Engineer: The target is an SRPBCC domain-containing protein from Actinomycetes: MSSKGYDYSITRTLDAPVDKVWNAWTKNDEYGKWAHAEEVELDVRPGGEWRSVMVIPGGARVPLTGTYTEVVPKERLVLGMNVPGSDEPALMAADFVAEGNKTKITLSQTFDTAEDRDQAEQGSNMLLDGLTAYLAEN

The starting binder is a nanobody, numbered sequentially along its chain: QVKLEESGGGLVQAGGSLRLSCAASGRTFELFLMGWFRQTPGKERELVAAINTGDDVEHYADSVKGRFTISRDNAKSTVYLQMNSLKPEDTAVYYCAAFDAAKNYFYWGPGTQVTVSS

Predicted complex (target, then binder):
């Protein structure tokens, strides 16, 4: 893994046990509800493929594909997203720590520039807001 | 790293036409979903039209269907909005947007004013 450049790390304590948080990330019928995606197909294993259709505000659809590079059940998930025109996938790591009936989740990524890192951190905070809201309702 | 700049706005009478252009610079234009949003004072931005990387139109707002056409020219890194049969209700600031899915992030242009007089 490249460690050059600019990292972000976002940590949230989620009011749900780790099994529920893991399922929200890994089950076809859950992931899309908080990540705003349709046609979700997740093969959650090292080297497994995933695909979805992200729906952005206003309803436009963005087909996405990628692979899982690391899967440690209820502890760690590393997702790679295929980026057209790039030889390298965009990687995001999610780490899960059970804390009684709650879960501490940490999302992290590394970028070549601080601008890209700051932009992606904003995007990931929005993603975590959605997860937090989903878990509060379900 | 991505810069968007709109042009083509202005004052037009109801029933008239305008063509908006958005020039993109920076990373490869064809990698993004491109769209037009509009905003009137005191309201949130509204998605007007979106076009995906393969020139497939992904969306038109109901209020503009049949009157507006979005298109893109990847060789010129430009997206267009042809606006026909304009109505006073189309008066707004129109923003070009590019969505970078890898970062879950929108790039925005500074906007161009369209004013439709009755």
């Amino acid at each position: 893994m490249s460690s050059k450049g600019y990292d972000y790390s976002i940590t949230r304590t989620l009011d749900a046990p780790v099994d529920k948080v893991w399922n929200a990330w890994t089950k076809n019928d859950e992931y899309g509800k908080w990540a705003h995606a349709e046609e979700v197909e997740l093969d959650v294993r090292p080297g497994g493929e995933w695909r979805s259709v992200m729906v952005i505000p206003g309803g436009a659809r963005v087909p996405l594909t990628g692979t899982y590079t690391e899967v440690v059940p209820k502890e760690r998930l590393v997702l790679g997203m295929n980026v057209p025109g790039s030889d390298e996938p965009a990687l995001m790591a999610a780490d899960f720590v059970a804390e009684g009936n709650k879960t501490k989740i940490t999302l992290s990524q590394t970028f070549d520039t601080a601008e890209d890192r700051d932009q992606a951190e904003q995007g990931s905070n929005m993603l975590l807001d959605g997860l937090t809201a989903y878990l509060a309702e379900n | 790293q991505v810069k968007l700049e709109e042009s083509g706005g202005g004052l037009v009478q109801a029933g008239g036409s305008l063509r908006l252009s958005c020039a993109a610079s920076g990373r490869t234009f064809e990698l993004f979903l491109m769209g037009w949003f509009r905003q009137t004072p005191g309201k949130e931005r509204e998605l007007v039209a979106a076009i995906n990387t393969g020139d497939d139109v992904e969306h038109y707002a109901d209020s503009v269907k049949g009157r507006f056409t979005i298109s893109r020219d990847n060789a010129k890194s430009t997206v267009y909005l042809q606006m026909n049969s304009l109505k006073p209700e189309d008066t707004a600031v129109y923003y070009c947007a590019a969505f970078d899915a890898a970062k879950n992030y929108f790039y925005w242009g500074p906007g161009t004013q369209v004013t439709v007089s009755s």

Where does it sit?

Analyst: Across the target's strands around I56 and V62, the loop at P84, and the helix carrying D116 and Q119. The nanobody's CDR3 reaches strands and helix, CDR1 touches all three regions, and CDR2 hydrogen-bonds to target backbone. Every structure and binding outcome here is a prediction, with no affinity measurement behind it.

Engineer: Would the binder be expected to bind better or worse after E30R in CDR1?

Analyst: Better. E30 has no stable contact, whereas arginine's long side chain lies against target V83. Binder F32 also settles onto target V62 and L64, though L31 leaves target P84. Removing a negative charge may suit this acidic target. This variant becomes the parent sequence.

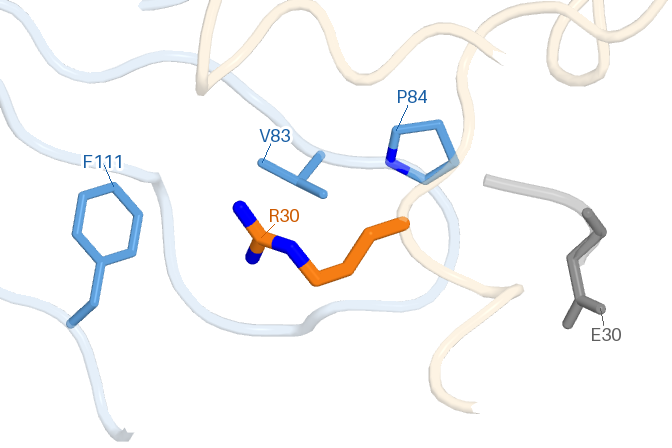
E30R beside target V83, P84 and F111, with the old side chain gray, the new one orange and target residues blue. Each close-up shows one of several predicted models, with close polar atoms joined by dashes; some don't hold up in repeat predictions, and the text doesn't count them.

Engineer: Do D55N in CDR2 and F99Y and Y105F in CDR3 reduce the predicted hold?

Analyst: No, it is about the same. Position 55 has little contact to lose, and either ring at 105 rests on target Q119. Y99 keeps target M54 but loses I56, and binder N52 loses its hydrogen bond to target R61's backbone. The parent sequence stays.

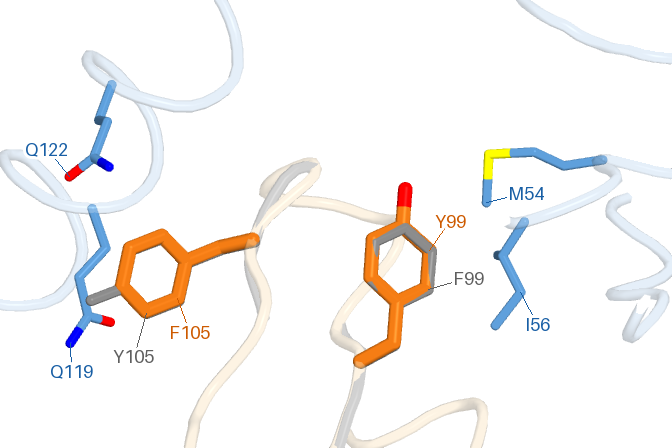
F99Y and Y105F with target M54, I56, Q119 and Q122.

Engineer: Is the R27L variant, in CDR1, predicted to bind worse than the parent sequence?

Analyst: Yes, worse. R27 forms a salt bridge with target D116, while uncharged leucine finds no lasting partner. Binder F32 also slips off target V62 and L64, suggesting that the bridge helps position the loop. R27 stays.

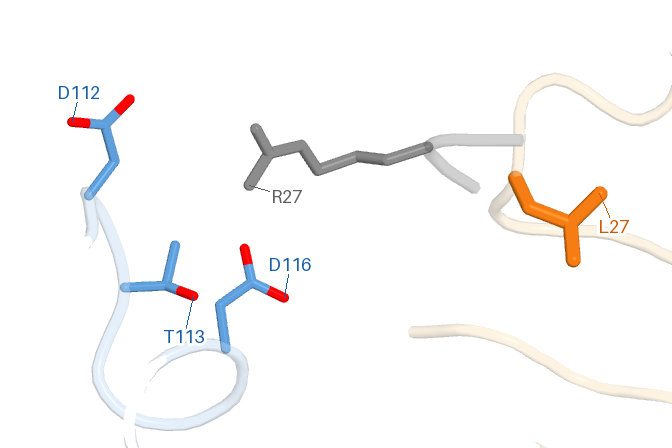
R27L near target D112, T113 and D116.

Engineer: With L33F in CDR1, A50I in CDR2 and K103R in CDR3, is modelled binding to the target worse?

Analyst: Yes, far worse. K103 lies along target F111 and A120, forming a salt bridge with D116 and a hydrogen bond with Q119. Arginine instead bonds to target Q109, while I50 takes up the target I56 contact that position 33 loses. The binder shifts, breaking R27's salt bridge. The added bulk may not fit, but no single change can be blamed. All are dropped.

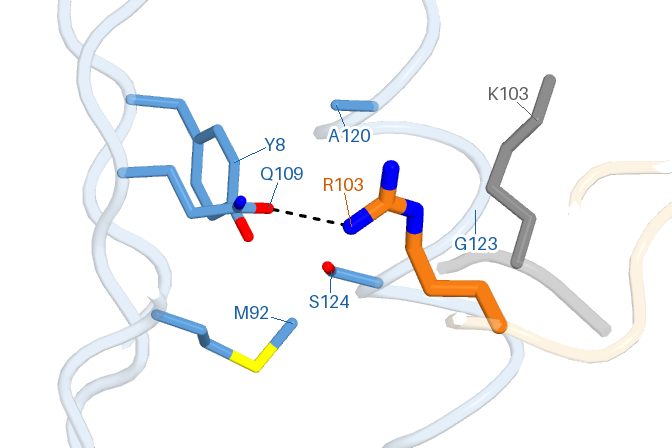
K103R with target Q109, A120, G123 and S124.

Engineer: Would predicted binding be better or worse after K103T alone?

Analyst: Much worse. Threonine touches the same target residues but loses the salt bridge and hydrogen bond, and binder A101 leaves target L64. A short, branched, polar side chain may fill this spot poorly. A new bridge from binder R30 to target D116 doesn't rescue the variant, so K103 stays.

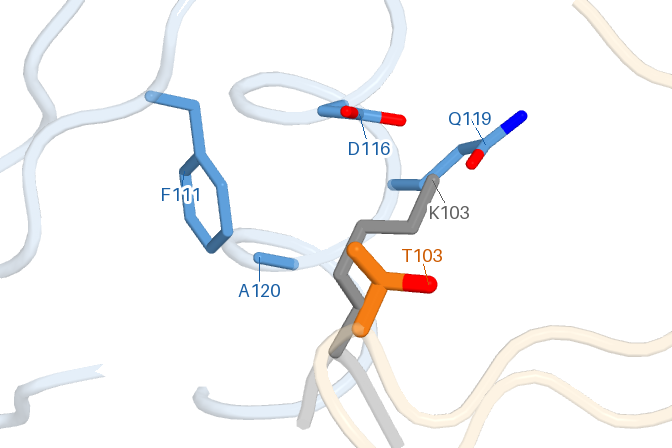
K103T against target F111, D116, Q119 and A120.

Engineer: Does putting tryptophan in each CDR, with F32W, D55W and N104W, weaken the computed hold?

Analyst: Yes, it does. W32 covers the same hydrophobic patch as phenylalanine, and W55 leans on target P63. W104 reaches target M54 and M126 but gives up asparagine's hydrogen bond to the G123 backbone. Extra surface perhaps can't replace that bond. The parent sequence stands.

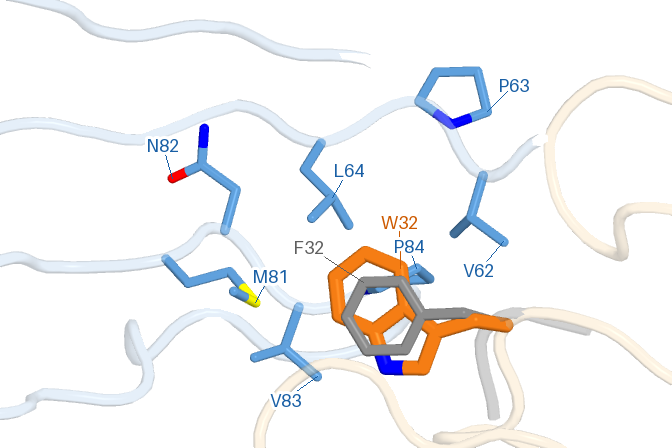
F32W among target V62, L64, M81, V83 and P84.

Engineer: Is the CDR3 variant with A101V, N104Y and F106N expected to bind worse?

Analyst: Yes, by a wide margin. V101 extends from target L64 to V62 and M81, possibly crowding binder F32, which loses M81. Y104 forfeits the bond to target G123, and N106 loses phenylalanine's hydrophobic contact with target I56. Any of these could matter, and none is kept.

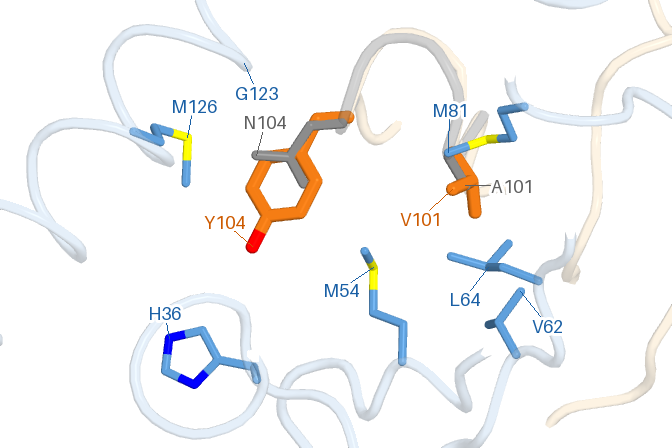
N104Y and A101V with target M54, V62, L64, M81 and G123.

Engineer: Are A101D, A102S and Y105Q, also in CDR3, predicted to worsen binding?

Analyst: Yes, greatly, and the binder docks differently. Position 101 leaves target L64, position 102 loses its backbone hydrogen bond to target Q109, and Q105 only grazes target Q119. A charge facing hydrophobic L64 is a plausible cause, though it isn't isolated. The parent sequence is unchanged.

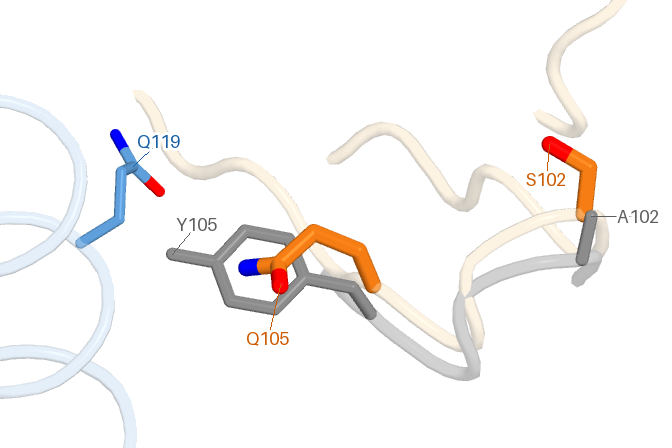
A102S and Y105Q with target Q119.

Engineer: Would the binder be expected to do better or worse after F29S, F32N and K103L?

Analyst: Better, although the contacts don't readily explain it. S29 only brushes the target's P84 loop, and N32 keeps just V62 from phenylalanine's patch. L103 gives up lysine's polar bonds but stays on target F111 and A120, nonpolar partners that may suit leucine better than threonine. The salt bridge at 103 is therefore dispensable in this combination. The changes share the credit and enter the parent sequence together.

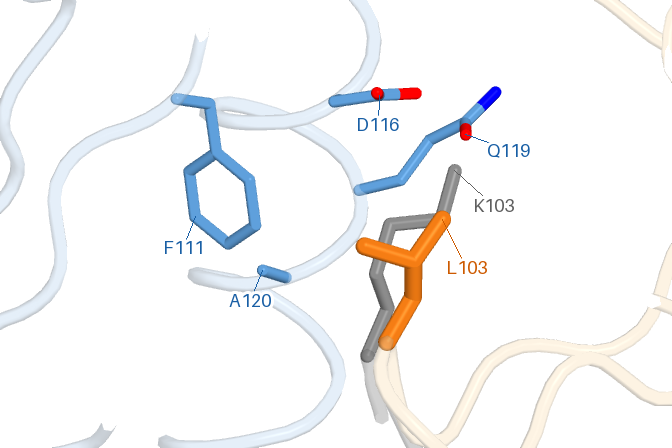
K103L beside target F111, D116, Q119 and A120.

Engineer: Does S29T loosen the predicted hold?

Analyst: No, it is essentially unaffected. Threonine, like serine, only skims target P84 and G85, so its extra methyl has little to touch. S29 stays.

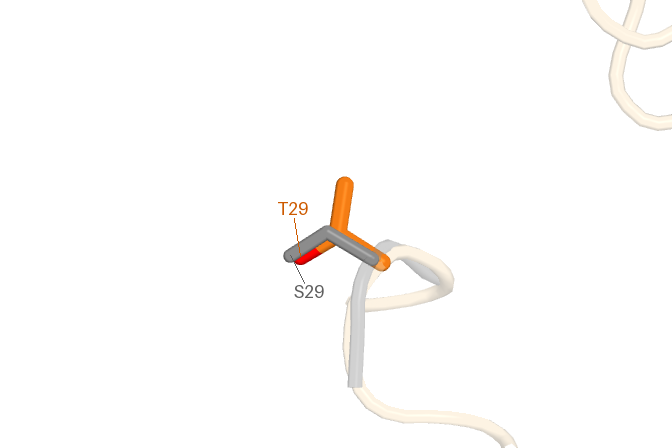
S29T, with no target residue close enough to draw.

Engineer: Is the variant with R30Y, N32M and, in CDR2, H59L computed to bind worse?

Analyst: Yes, far worse. Y30 keeps target V83 and M32 adds target L64 and P84, but binder A101 loses L64. Leucine cannot make histidine's hydrogen bond to the target's G58 backbone. That loss, or removing the positive charge at 30, may outweigh the new contacts. None carries forward.

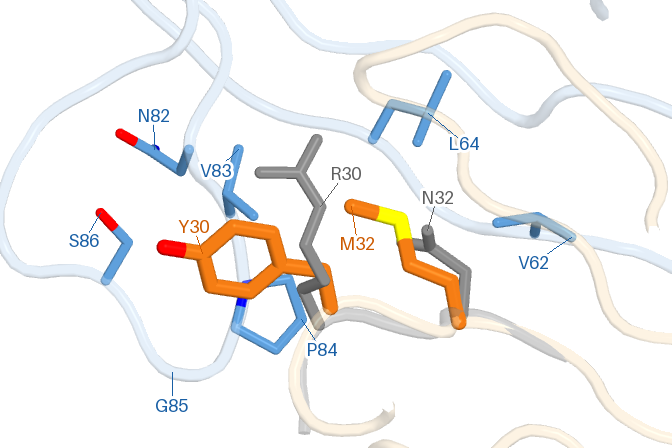
N32M and R30Y with target V62, L64, V83 and P84.

Engineer: Do R27K, F99Y and Y105Q leave modelled binding worse than the parent sequence's?

Analyst: Yes, worse. K27 keeps the salt bridge to target D116, and Q105 adds a hydrogen bond to target Q119's backbone. Y99 again loses target I56, but that loss is tolerated in the earlier F99Y variant, so the cause is unclear. The parent sequence remains.

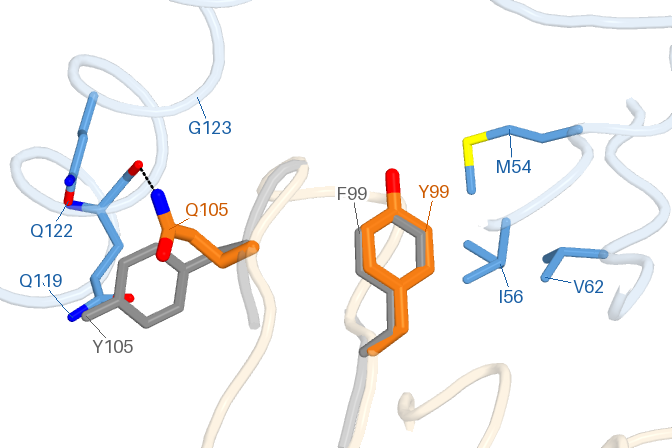
Y105Q and F99Y with target M54, I56, Q119 and Q122.

Engineer: Would predicted binding be better or worse after S29L?

Analyst: Neither, it should be similar. Leucine also makes only glancing contact with target P84 and G85, suggesting a tolerant position at the interface's edge. Serine is retained.

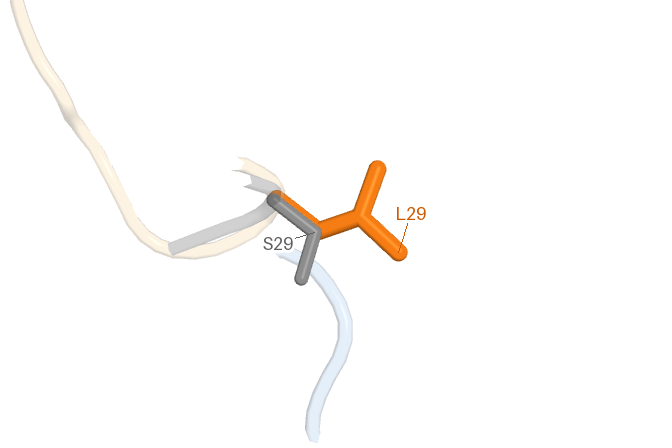
S29L, with no target residue near enough to show.

Engineer: Do R30K, N52H and Y105S reduce the expected hold?

Analyst: No, it is comparable. K30 trades target V83 for a salt bridge with D116, and H52 trades the bond to target R61's backbone for contact with P63. S105 nearly lets go of target Q119, while binder L103 picks it up. Gains and losses may cancel, and the parent sequence stays.

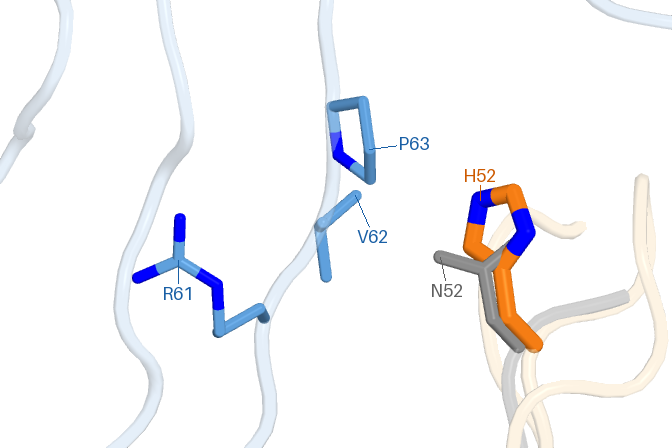
N52H beside target R61, V62 and P63.

Engineer: Is the N32H, L33W and L103F variant predicted to bind worse?

Analyst: Yes, much worse. H32 adds target P84, W33 exchanges target A60 for I56, and F103 adds target D116. The contacts alone don't explain the drop, though the rings may be too bulky here. These changes are discarded.

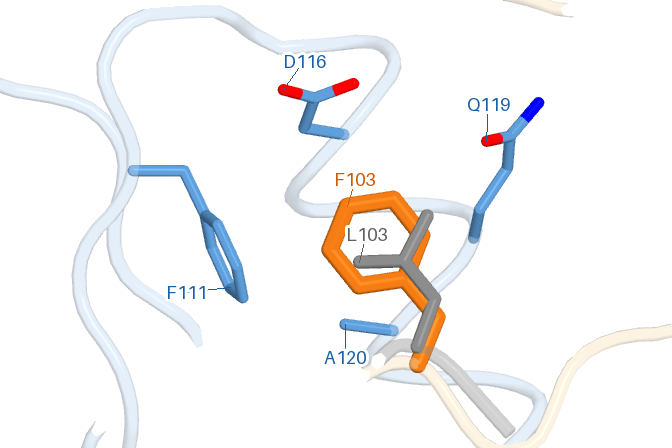
L103F with target F111, D116, Q119 and A120.

Engineer: Which design comes out best, and what does this target want?

Analyst: The one carrying F29S, E30R, F32N and K103L, predicted to bind far better than the start, with a confidently modelled interface: QVKLEESGGGLVQAGGSLRLSCAASGRTSRLNLMGWFRQTPGKERELVAAINTGDDVEHYADSVKGRFTISRDNAKSTVYLQMNSLKPEDTAVYYCAAFDAALNYFYWGPGTQVTVSS

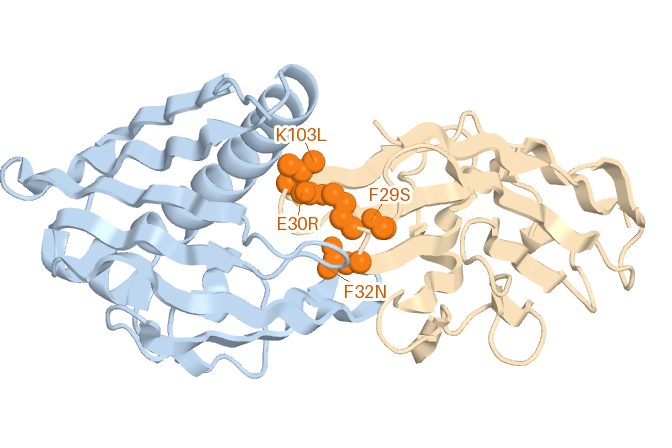
The final complex, target pale blue and binder pale orange, with side chains that differ from the start as orange spheres.

Analyst: The predictions favor a positive charge at binder 27 facing target D116, and arginine over glutamate at 30. They favor leucine at 103 against target F111 and A120, at least alongside S29 and N32. The best design also keeps hydrophobic L33, F99, A101 and F106 on the target's strands, with H59 and N104 hydrogen-bonding to its backbone and Y107 to its Q119. Binder position 29 is tolerant, and 105 sometimes is.

They disfavor leucine at 27 and threonine at 103. On the weaker evidence of combined changes, they also disfavor large rings at 33, 103 or 104, replacing A101 or H59, and a polar residue at 106. More contact alone does not mean better predicted binding.